# Side-chain swaps in a minibinder against a bacterial Next to BRCA1 central domain-containing protein

The surface that the binder covered was a face of β-strands and adjoining loops, where hydrophobic side chains lay among arginines and a flexible-looking tail ran alongside. It belonged to a bacterial Next to BRCA1 central domain-containing protein, and the binder was an 88-residue miniprotein.

Target sequence: MQDEKIQSPHLRVEQASANRSSIADGWKIVWSIENSGEQPLHILGGRLPHSQFRCEEQELPRALELPPKGRAEVEFPVACKAAPGSTIENAFLILRILWSEKPWRVLARLRVHLDEHGRPRCGTEVITAHQIGFSARGEPSHAAANRSDSNANE

Starting binder: MEELYSAKIKSRREGDLYRAKVIVKNSKGEVVVDEDKLVDIPPGLLLKKGDDYILNIFLGNVNYAFYVSKELAEKMIKNGVKVVELEQ

Predicted complex (target, then binder):
């Protein structure tokens, strides 16, 4: 095992509550966020980009510091456009954070079930982290740039 | 969610962002994504859920998702698309 490791932020994300807002299809969804890593981080804001479970980019009024093992709640206004009893797949909460003084995006993939009253019940399926900007351990831009494929008969 | 027949995903770093060029054709050969925009995360993320592969494409405040064959997913992985396994 190599002793040097690429380190990244580690978060746990769960829905703490969902309450109707005054806006049609609108929900105030509170997320419980735990820093499960060994370094402090700051949460700056977030968005949800799914067309049926959407929140435009939000900036927190002040950055929320999470020490190692710390927990906090953040609220985002979400427009939820799906029928009661249905499931929204491939929804994401994307958090903007500072970790090790560098900008990161933390992506929590959500499975969203609408109960019989249309209240969203979110489960987090997987969390991934992406560093923004250049680093020696960062994602190479040209490795991602050459995804091309053609389907030969399947 | 549609099945993907082909995807061309190119991203190039521009400062703190990425210039993403994405063209996706569905199983009928129709172009269903044709975007060239500046984004803050690399556009492609491949998710493995059991025997299924799902490609998520993040283009700012829009997310696209497609089923992808194992053969195509393996090509994407060889080309450096990040892959994450989902728990059932």
């Amino acid at each position: 095992m190599q002793d040097e490791k690429i380190q990244s932020p580690h978060l746990r994300v769960e829905q703490a509550s969902a309450n109707r807002s005054s806006i049609a299809d609108g929900w105030k969804i509170v997320w419980s966020i735990e820093n499960s890593g060994e370094q402090p981080l700051h949460i700056l804001g977030g968005r949800l980009p799914h067309s049926q479970f959407r929140c435009e980019e939000q900036e927190l009024p002040r950055a929320l510091e999470l020490p190692p093992k710390g927990r906090a709640e953040v609220e985002f206004p979400v427009a939820c456009k799906a029928a009661p009893g249905s499931t929204i797949e491939n929804a994401f909460l994307i958090l903007r954070i500072l970790w090790s003084e560098k900008p990161w995006r933390v992506l929590a993939r959500l499975r969203v079930h609408l109960d019989e009253h249309g209240r969203p019940r979110c489960g987090t399926e997987v969390i991934t982290a992406h560093q923004i900007g250049f680093s020696a351990r960062g994602e190479p831009s040209h490795a991602a740039a050459n995804r091309s494929d053609s389907n030969a008969n399947e | 969610m549609e099945e993907l027949y082909s995807a061309k995903i190119k991203s190039r770093r521009e400062g703190d962002l990425y210039r993403a060029k994405v063209i996706v054709k569905n199983s009928k050969g129709e172009v269903v994504v044709d975007e060239d925009k500046l984004v803050d995360i690399p556009p492609g993320l491949l998710l493995k859920k059991g025997d299924d592969y799902i490609l998520n494409i993040f283009l700012g405040n829009v997310n696209y998702a497609f089923y992808v064959s194992k053969e195509l997913a393996e090509k994407m992985i060889k080309n450096g698309v990040k892959v994450v396994e989902l728990e059932q």

All structures and binding effects here were computed, and only experiments could confirm them. Each step made one swap in the baseline, the best design up to that point.

## Tryptophan in place of Phe58

With tryptophan in place of the binder's Phe58, computed binding went down sharply. The phenylalanine, on a strand, had rested against the target's Phe92 and Leu107, whereas the variant could not be placed reliably on the target. The larger ring may not have fitted this hydrophobic patch. Phe58 stayed.

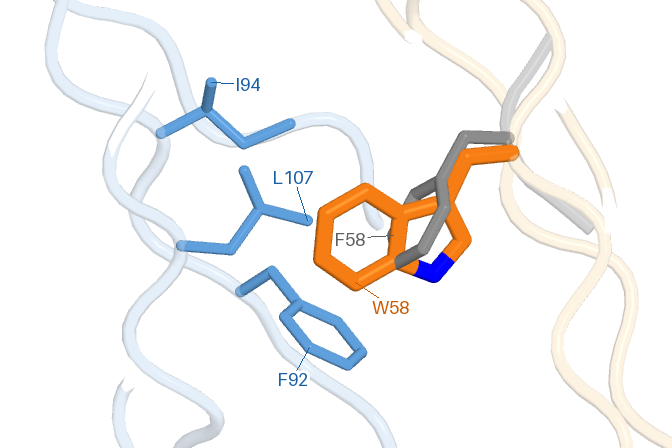
Tryptophan in place of Phe58, laid onto the earlier pose near target Phe92, Ile94 and Leu107, with the old side chain gray, the new one orange and target residues blue. Throughout, dashed lines are the polar contacts of just the one model drawn; some don't hold up in repeat predictions, and the text doesn't count them.

## Lysine in place of Ile54

Lysine in place of the binder's Ile54 was predicted to improve binding. This strand residue had only grazed the target's Asn90 and Arg109, and the lysine put a positive charge near that arginine, which would normally be unfavorable.

The binder also shifted. Its Tyr18 gained a hydrogen bond to the backbone of target Gly133, its Leu45 met Phe92, and its Phe58 reached Ile94. Meanwhile, binder Ile41 lost Leu107, and binder Asn63 lost Asn90 and Phe92. The benefit may have come from this rearrangement, since the lysine's own contact did not explain it. Lys54 entered the baseline.

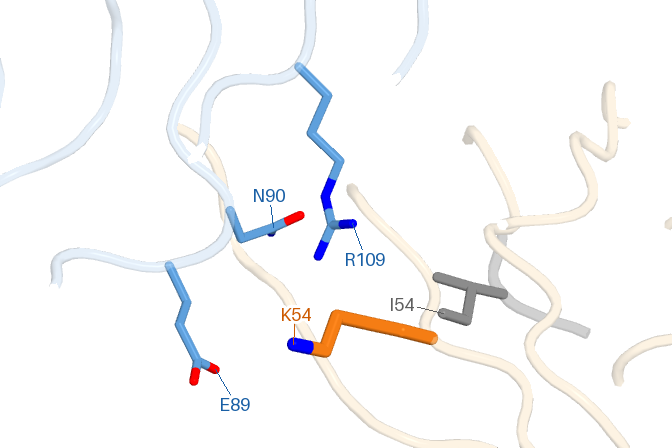
Lysine in place of Ile54, with target Glu89, Asn90 and Arg109.

## Glutamine in place of Asn63

Glutamine in place of the binder's Asn63 was predicted to strengthen binding greatly. From its strand, the asparagine had touched only the target's Pro49. Glutamine kept that contact, added His50 and Phe92, and hydrogen-bonded to the backbone of Asn90. Its extra methylene probably let the amide reach that backbone while the side chain packed more fully. Although binder Val84 and Leu86 lost their contacts with target Thr128 and Val126, respectively, the swap was carried forward.

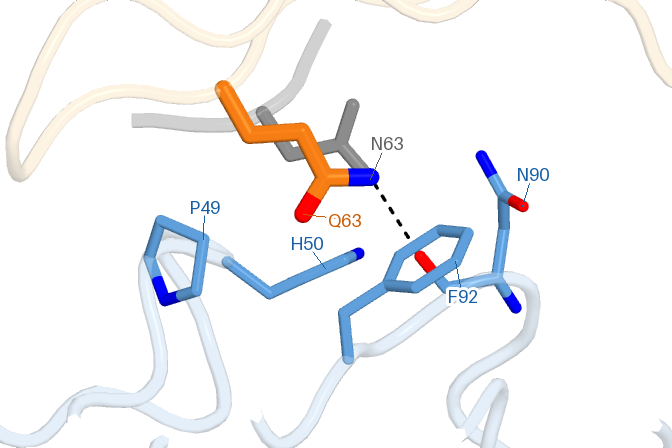
Glutamine in place of Asn63, with target Pro49, His50, Asn90 and Phe92.

## Phenylalanine in place of Val84

The design with phenylalanine in place of Val84 was expected to be a much weaker binder. The valine, on the binder's last strand, had lain against the target's Val126, while the ring leaned on Thr128 instead. A compact, branched side chain may suit this spot better, though the exchange of partners hardly accounted for so large a drop. Valine was retained.

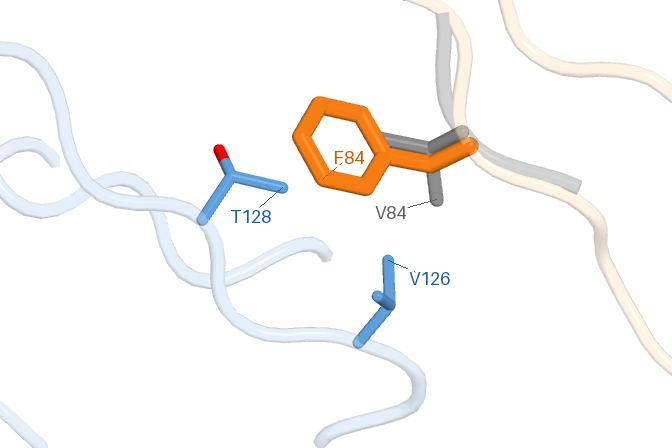
Phenylalanine in place of Val84, with target Val126 and Thr128.

## Threonine in place of Gln63

Threonine in place of the binder's Gln63 was predicted to destabilize the complex severely. It kept the contact with target Pro49 but gave up His50, Phe92 and the hydrogen bond to Asn90. As the pose moved, binder Leu86 regained target Val126, but binder Phe58 lost Pro49 and binder Asn61 lost its hydrogen bond to the Glu57 backbone. Like asparagine in the previous baseline, threonine was apparently too short to span the site. Gln63 remained.

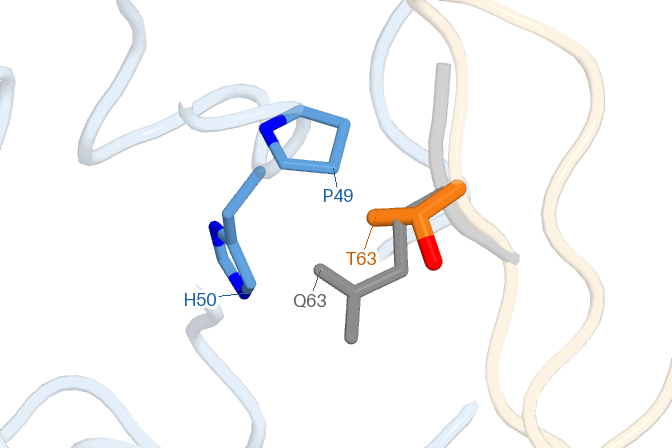
Threonine in place of Gln63, with target Pro49 and His50 and the old binder laid onto the new pose.

## Methionine in place of Ile41

Computed binding went up with methionine in place of Ile41, in a binder loop. Isoleucine had packed against the target's Arg105, and methionine reached Leu107 as well. A longer, flexible, nonpolar chain plausibly suited the space between the arginine's stem and the leucine. Elsewhere, binder Lys82 gained a hydrogen bond to target Thr128 and binder Val84 packed against the same residue, while binder Asp40 came near the like-charged target Glu57. This variant became the baseline.

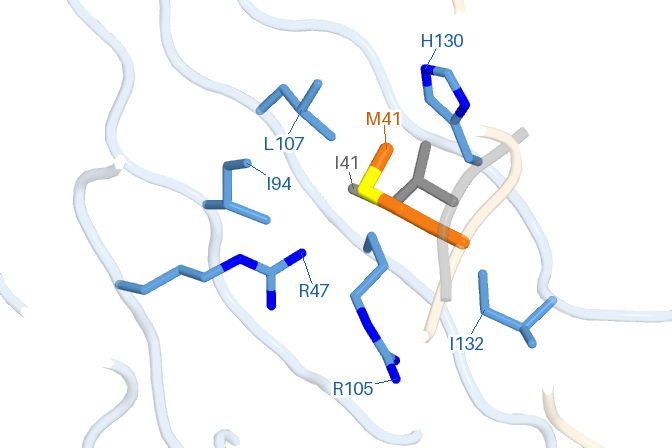
Methionine in place of Ile41, with target Arg47, Ile94, Arg105, Leu107, His130 and Ile132.

## Methionine in place of Leu72

Methionine in place of Leu72, in the binder's helix, left computed binding about the same. The leucine had touched Asn153 in the target's tail, but methionine found no lasting partner. The pose shifted, bringing binder Tyr18 against target Ile132. Either the tail contact mattered little or the new one offset its loss. The swap was not kept.

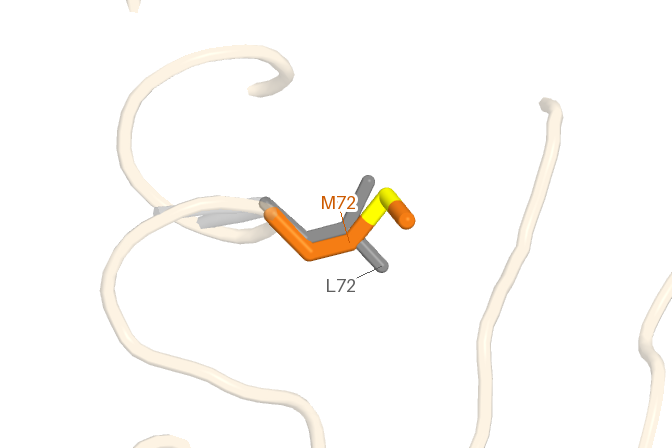
Methionine in place of Leu72, with the old binder laid onto the new pose and no target residue near enough to draw.

## Tyrosine in place of Arg13

Tyrosine in place of the binder's Arg13 was predicted to impair binding heavily. The arginine had extended from the first strand to the target's Gly133 and Pro140, and with tyrosine no dependable arrangement of the complex emerged. A rigid ring may have been unable to follow these loop residues as a flexible chain could. Arg13 was left in place.

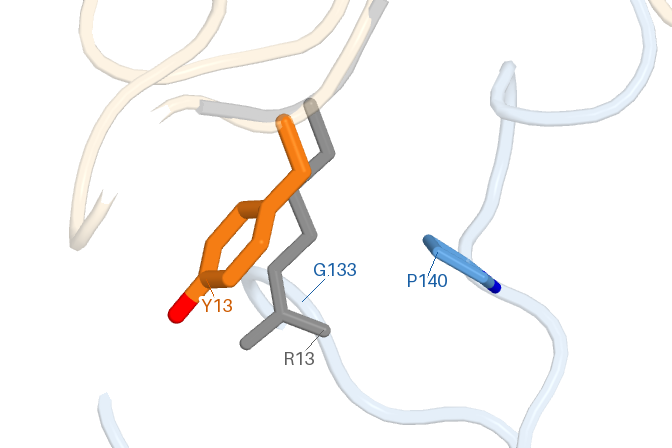
Tyrosine in place of Arg13, laid onto the earlier pose near target Gly133 and Pro140.

## Isoleucine in place of Val62

Isoleucine in place of the binder's Val62 was predicted to have little effect on binding. The valine, on a strand, had brushed the target's Pro49 and Arg54, and isoleucine brushed only Pro49. The binder shifted, and its Tyr18 again met target Ile132. The added methyl group seemed to find little to pack against, and the baseline stood.

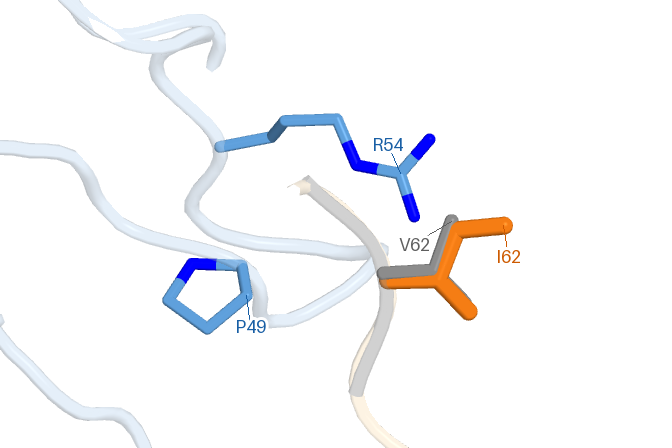
Isoleucine in place of Val62, with target Pro49 and Arg54.

## Arginine in place of Lys75

With arginine in place of the binder's Lys75, computed binding held roughly steady. This helix position traded packing against the target's Ala152 for a salt bridge with Glu154, and the pose moved. An ion pair at the very end of a chain, probably exposed and mobile, may be worth little. Lysine stayed.

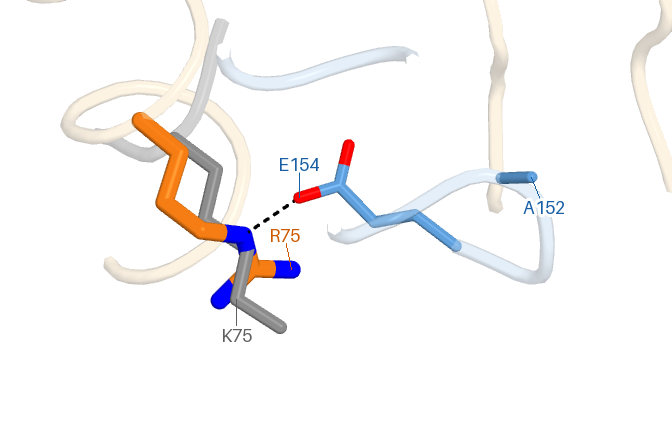
Arginine in place of Lys75, with target Ala152 and Glu154.

## Asparagine in place of Asp16

The design with asparagine in place of Asp16 was expected to bind about as well as the baseline. Neither side chain in this binder loop made sustained contact with the target, so removing the charge presumably changed little at the interface. The swap was dropped.

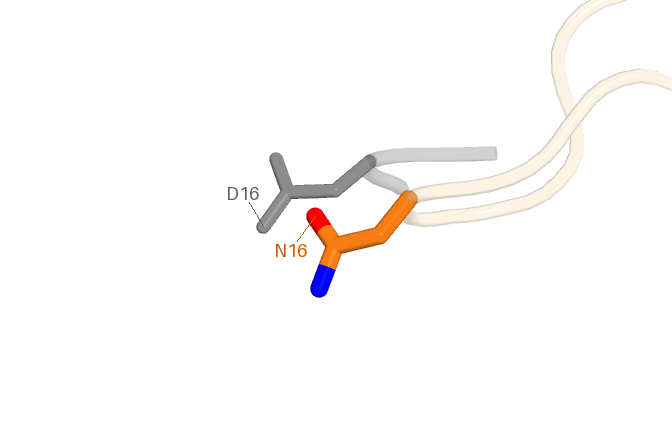
Asparagine in place of Asp16, with no target residue near enough to draw.

## Phenylalanine in place of Asn61

Phenylalanine in place of the binder's Asn61 was predicted to weaken binding drastically. This loop residue had hydrogen-bonded through its backbone to the target's Arg54, packed against Glu56 and hydrogen-bonded to the Glu57 backbone. The variant had no trustworthy bound pose. A bulky ring, lacking the amide's hydrogen-bonding groups, was probably a poor match for this polar edge. Asn61 was retained.

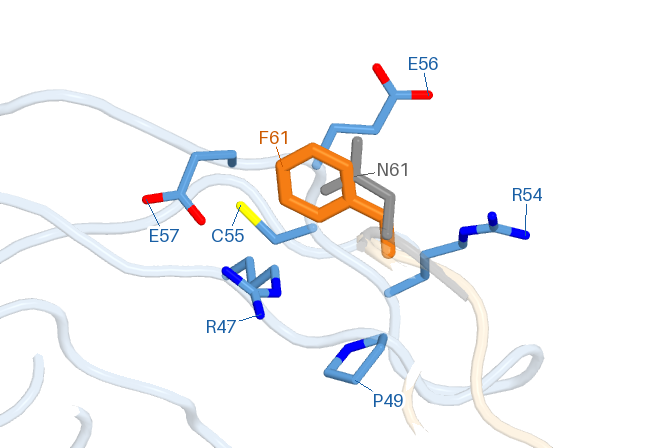
Phenylalanine in place of Asn61, laid onto the earlier pose near target Arg47, Pro49, Arg54, Cys55, Glu56 and Glu57.

## Asparagine in place of Lys8

Asparagine in place of Lys8, on the binder's first strand, scarcely altered computed binding. Lysine had packed against the target's Asn151 and formed a salt bridge with Glu154, while asparagine hydrogen-bonded to the Asn153 backbone instead. The tail seemed to accept either polar partner, and the baseline did not change.

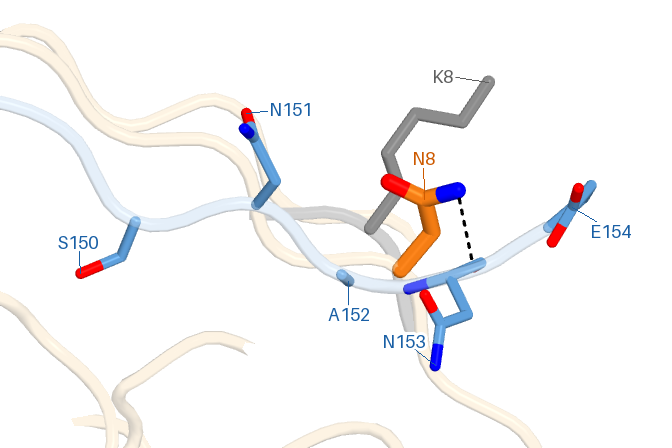
Asparagine in place of Lys8, with target Ser150, Asn151, Ala152, Asn153 and Glu154.

## Lysine in place of Leu86

Lysine in place of the binder's Leu86 was predicted to destabilize the complex. The leucine, in a loop, had lightly touched the target's Arg109 and Val126. Lysine brought a like charge close to Arg109, and the pose shifted. Repulsion was a plausible cause, especially with binder Lys54 already near that arginine. Leu86 stayed.

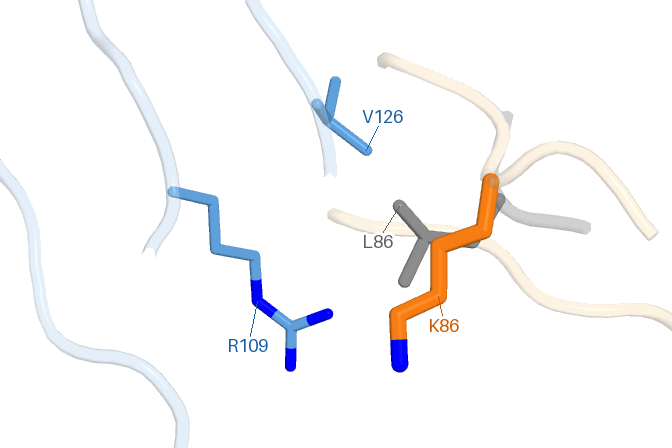
Lysine in place of Leu86, with target Arg109 and Val126.

## Methionine in place of Phe58

Computed binding went down steeply with methionine in place of the binder's Phe58. In this baseline the ring lay against the target's Pro49, Phe92, Ile94 and Leu107, and methionine held only Phe92. The binder moved, and its Lys82 lost the hydrogen bond to target Thr128. Together with the tryptophan result, this suggested that the patch needed a ring of about phenylalanine's size. The swap was rejected.

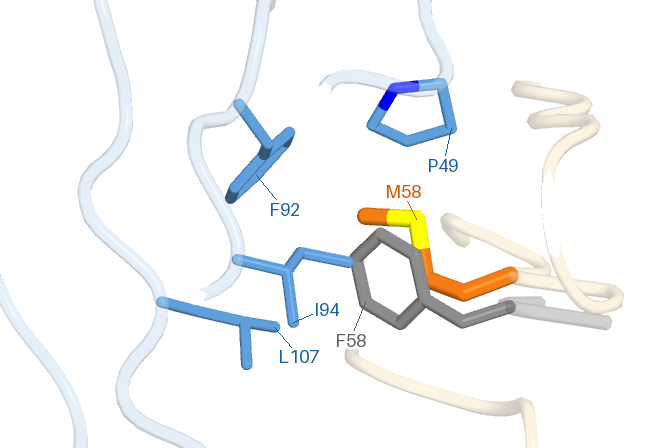
Methionine in place of Phe58, with target Pro49, Phe92, Ile94 and Leu107.

## Aspartate in place of Ser6

Aspartate in place of Ser6 was predicted to leave binding essentially unchanged. Neither residue, on the binder's first strand, engaged the target consistently, so the new charge apparently had nothing to act on. Serine was kept.

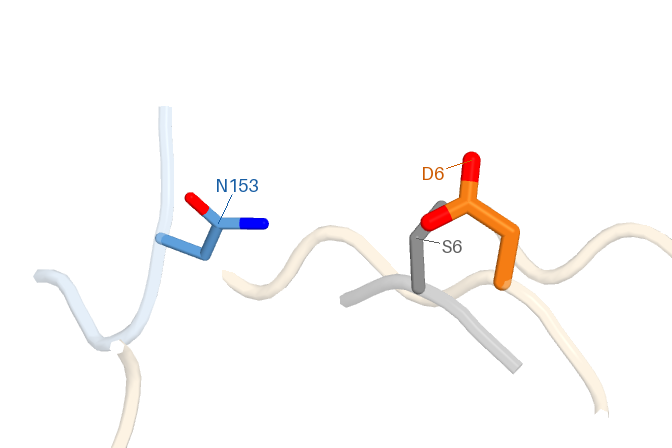
Aspartate in place of Ser6, with target Asn153.

## The resulting design

The best design carried lysine in place of Ile54, glutamine in place of Asn63 and methionine in place of Ile41. It was expected to be a much stronger binder than the starting protein, and its interface was modelled with confidence.

Final binder: MEELYSAKIKSRREGDLYRAKVIVKNSKGEVVVDEDKLVDMPPGLLLKKGDDYKLNIFLGNVQYAFYVSKELAEKMIKNGVKVVELEQ

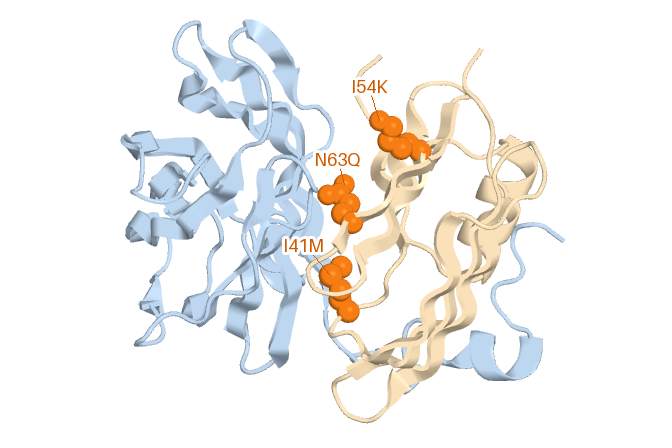
The whole final complex, with the target pale blue, the binder pale orange and the side chains that differ from the start as orange spheres.

## What this target wants from a binder

The predictions favored close packing on the target's Pro49, Phe92, Ile94 and Leu107. Binder position 58 did best with phenylalanine, rather than a larger ring or a flexible chain, and methionine at 41 extended the coverage of Leu107. Position 63 called for glutamine, long enough to pack while hydrogen-bonding to the target's backbone.

Around this center, the predictions favored a small amide at binder position 61, arginine at 13 and compact valine at 84, and aromatic swaps at all three were costly. Binder Asp40 formed salt bridges with target Arg47 and Arg105 but was never varied. Positive charge near target Arg109 depended on context: lysine was favored at binder position 54, alongside a shift in pose, but was one to avoid at 86. Swaps facing the target's tail, or making little contact at all, brought no appreciable change in predicted binding.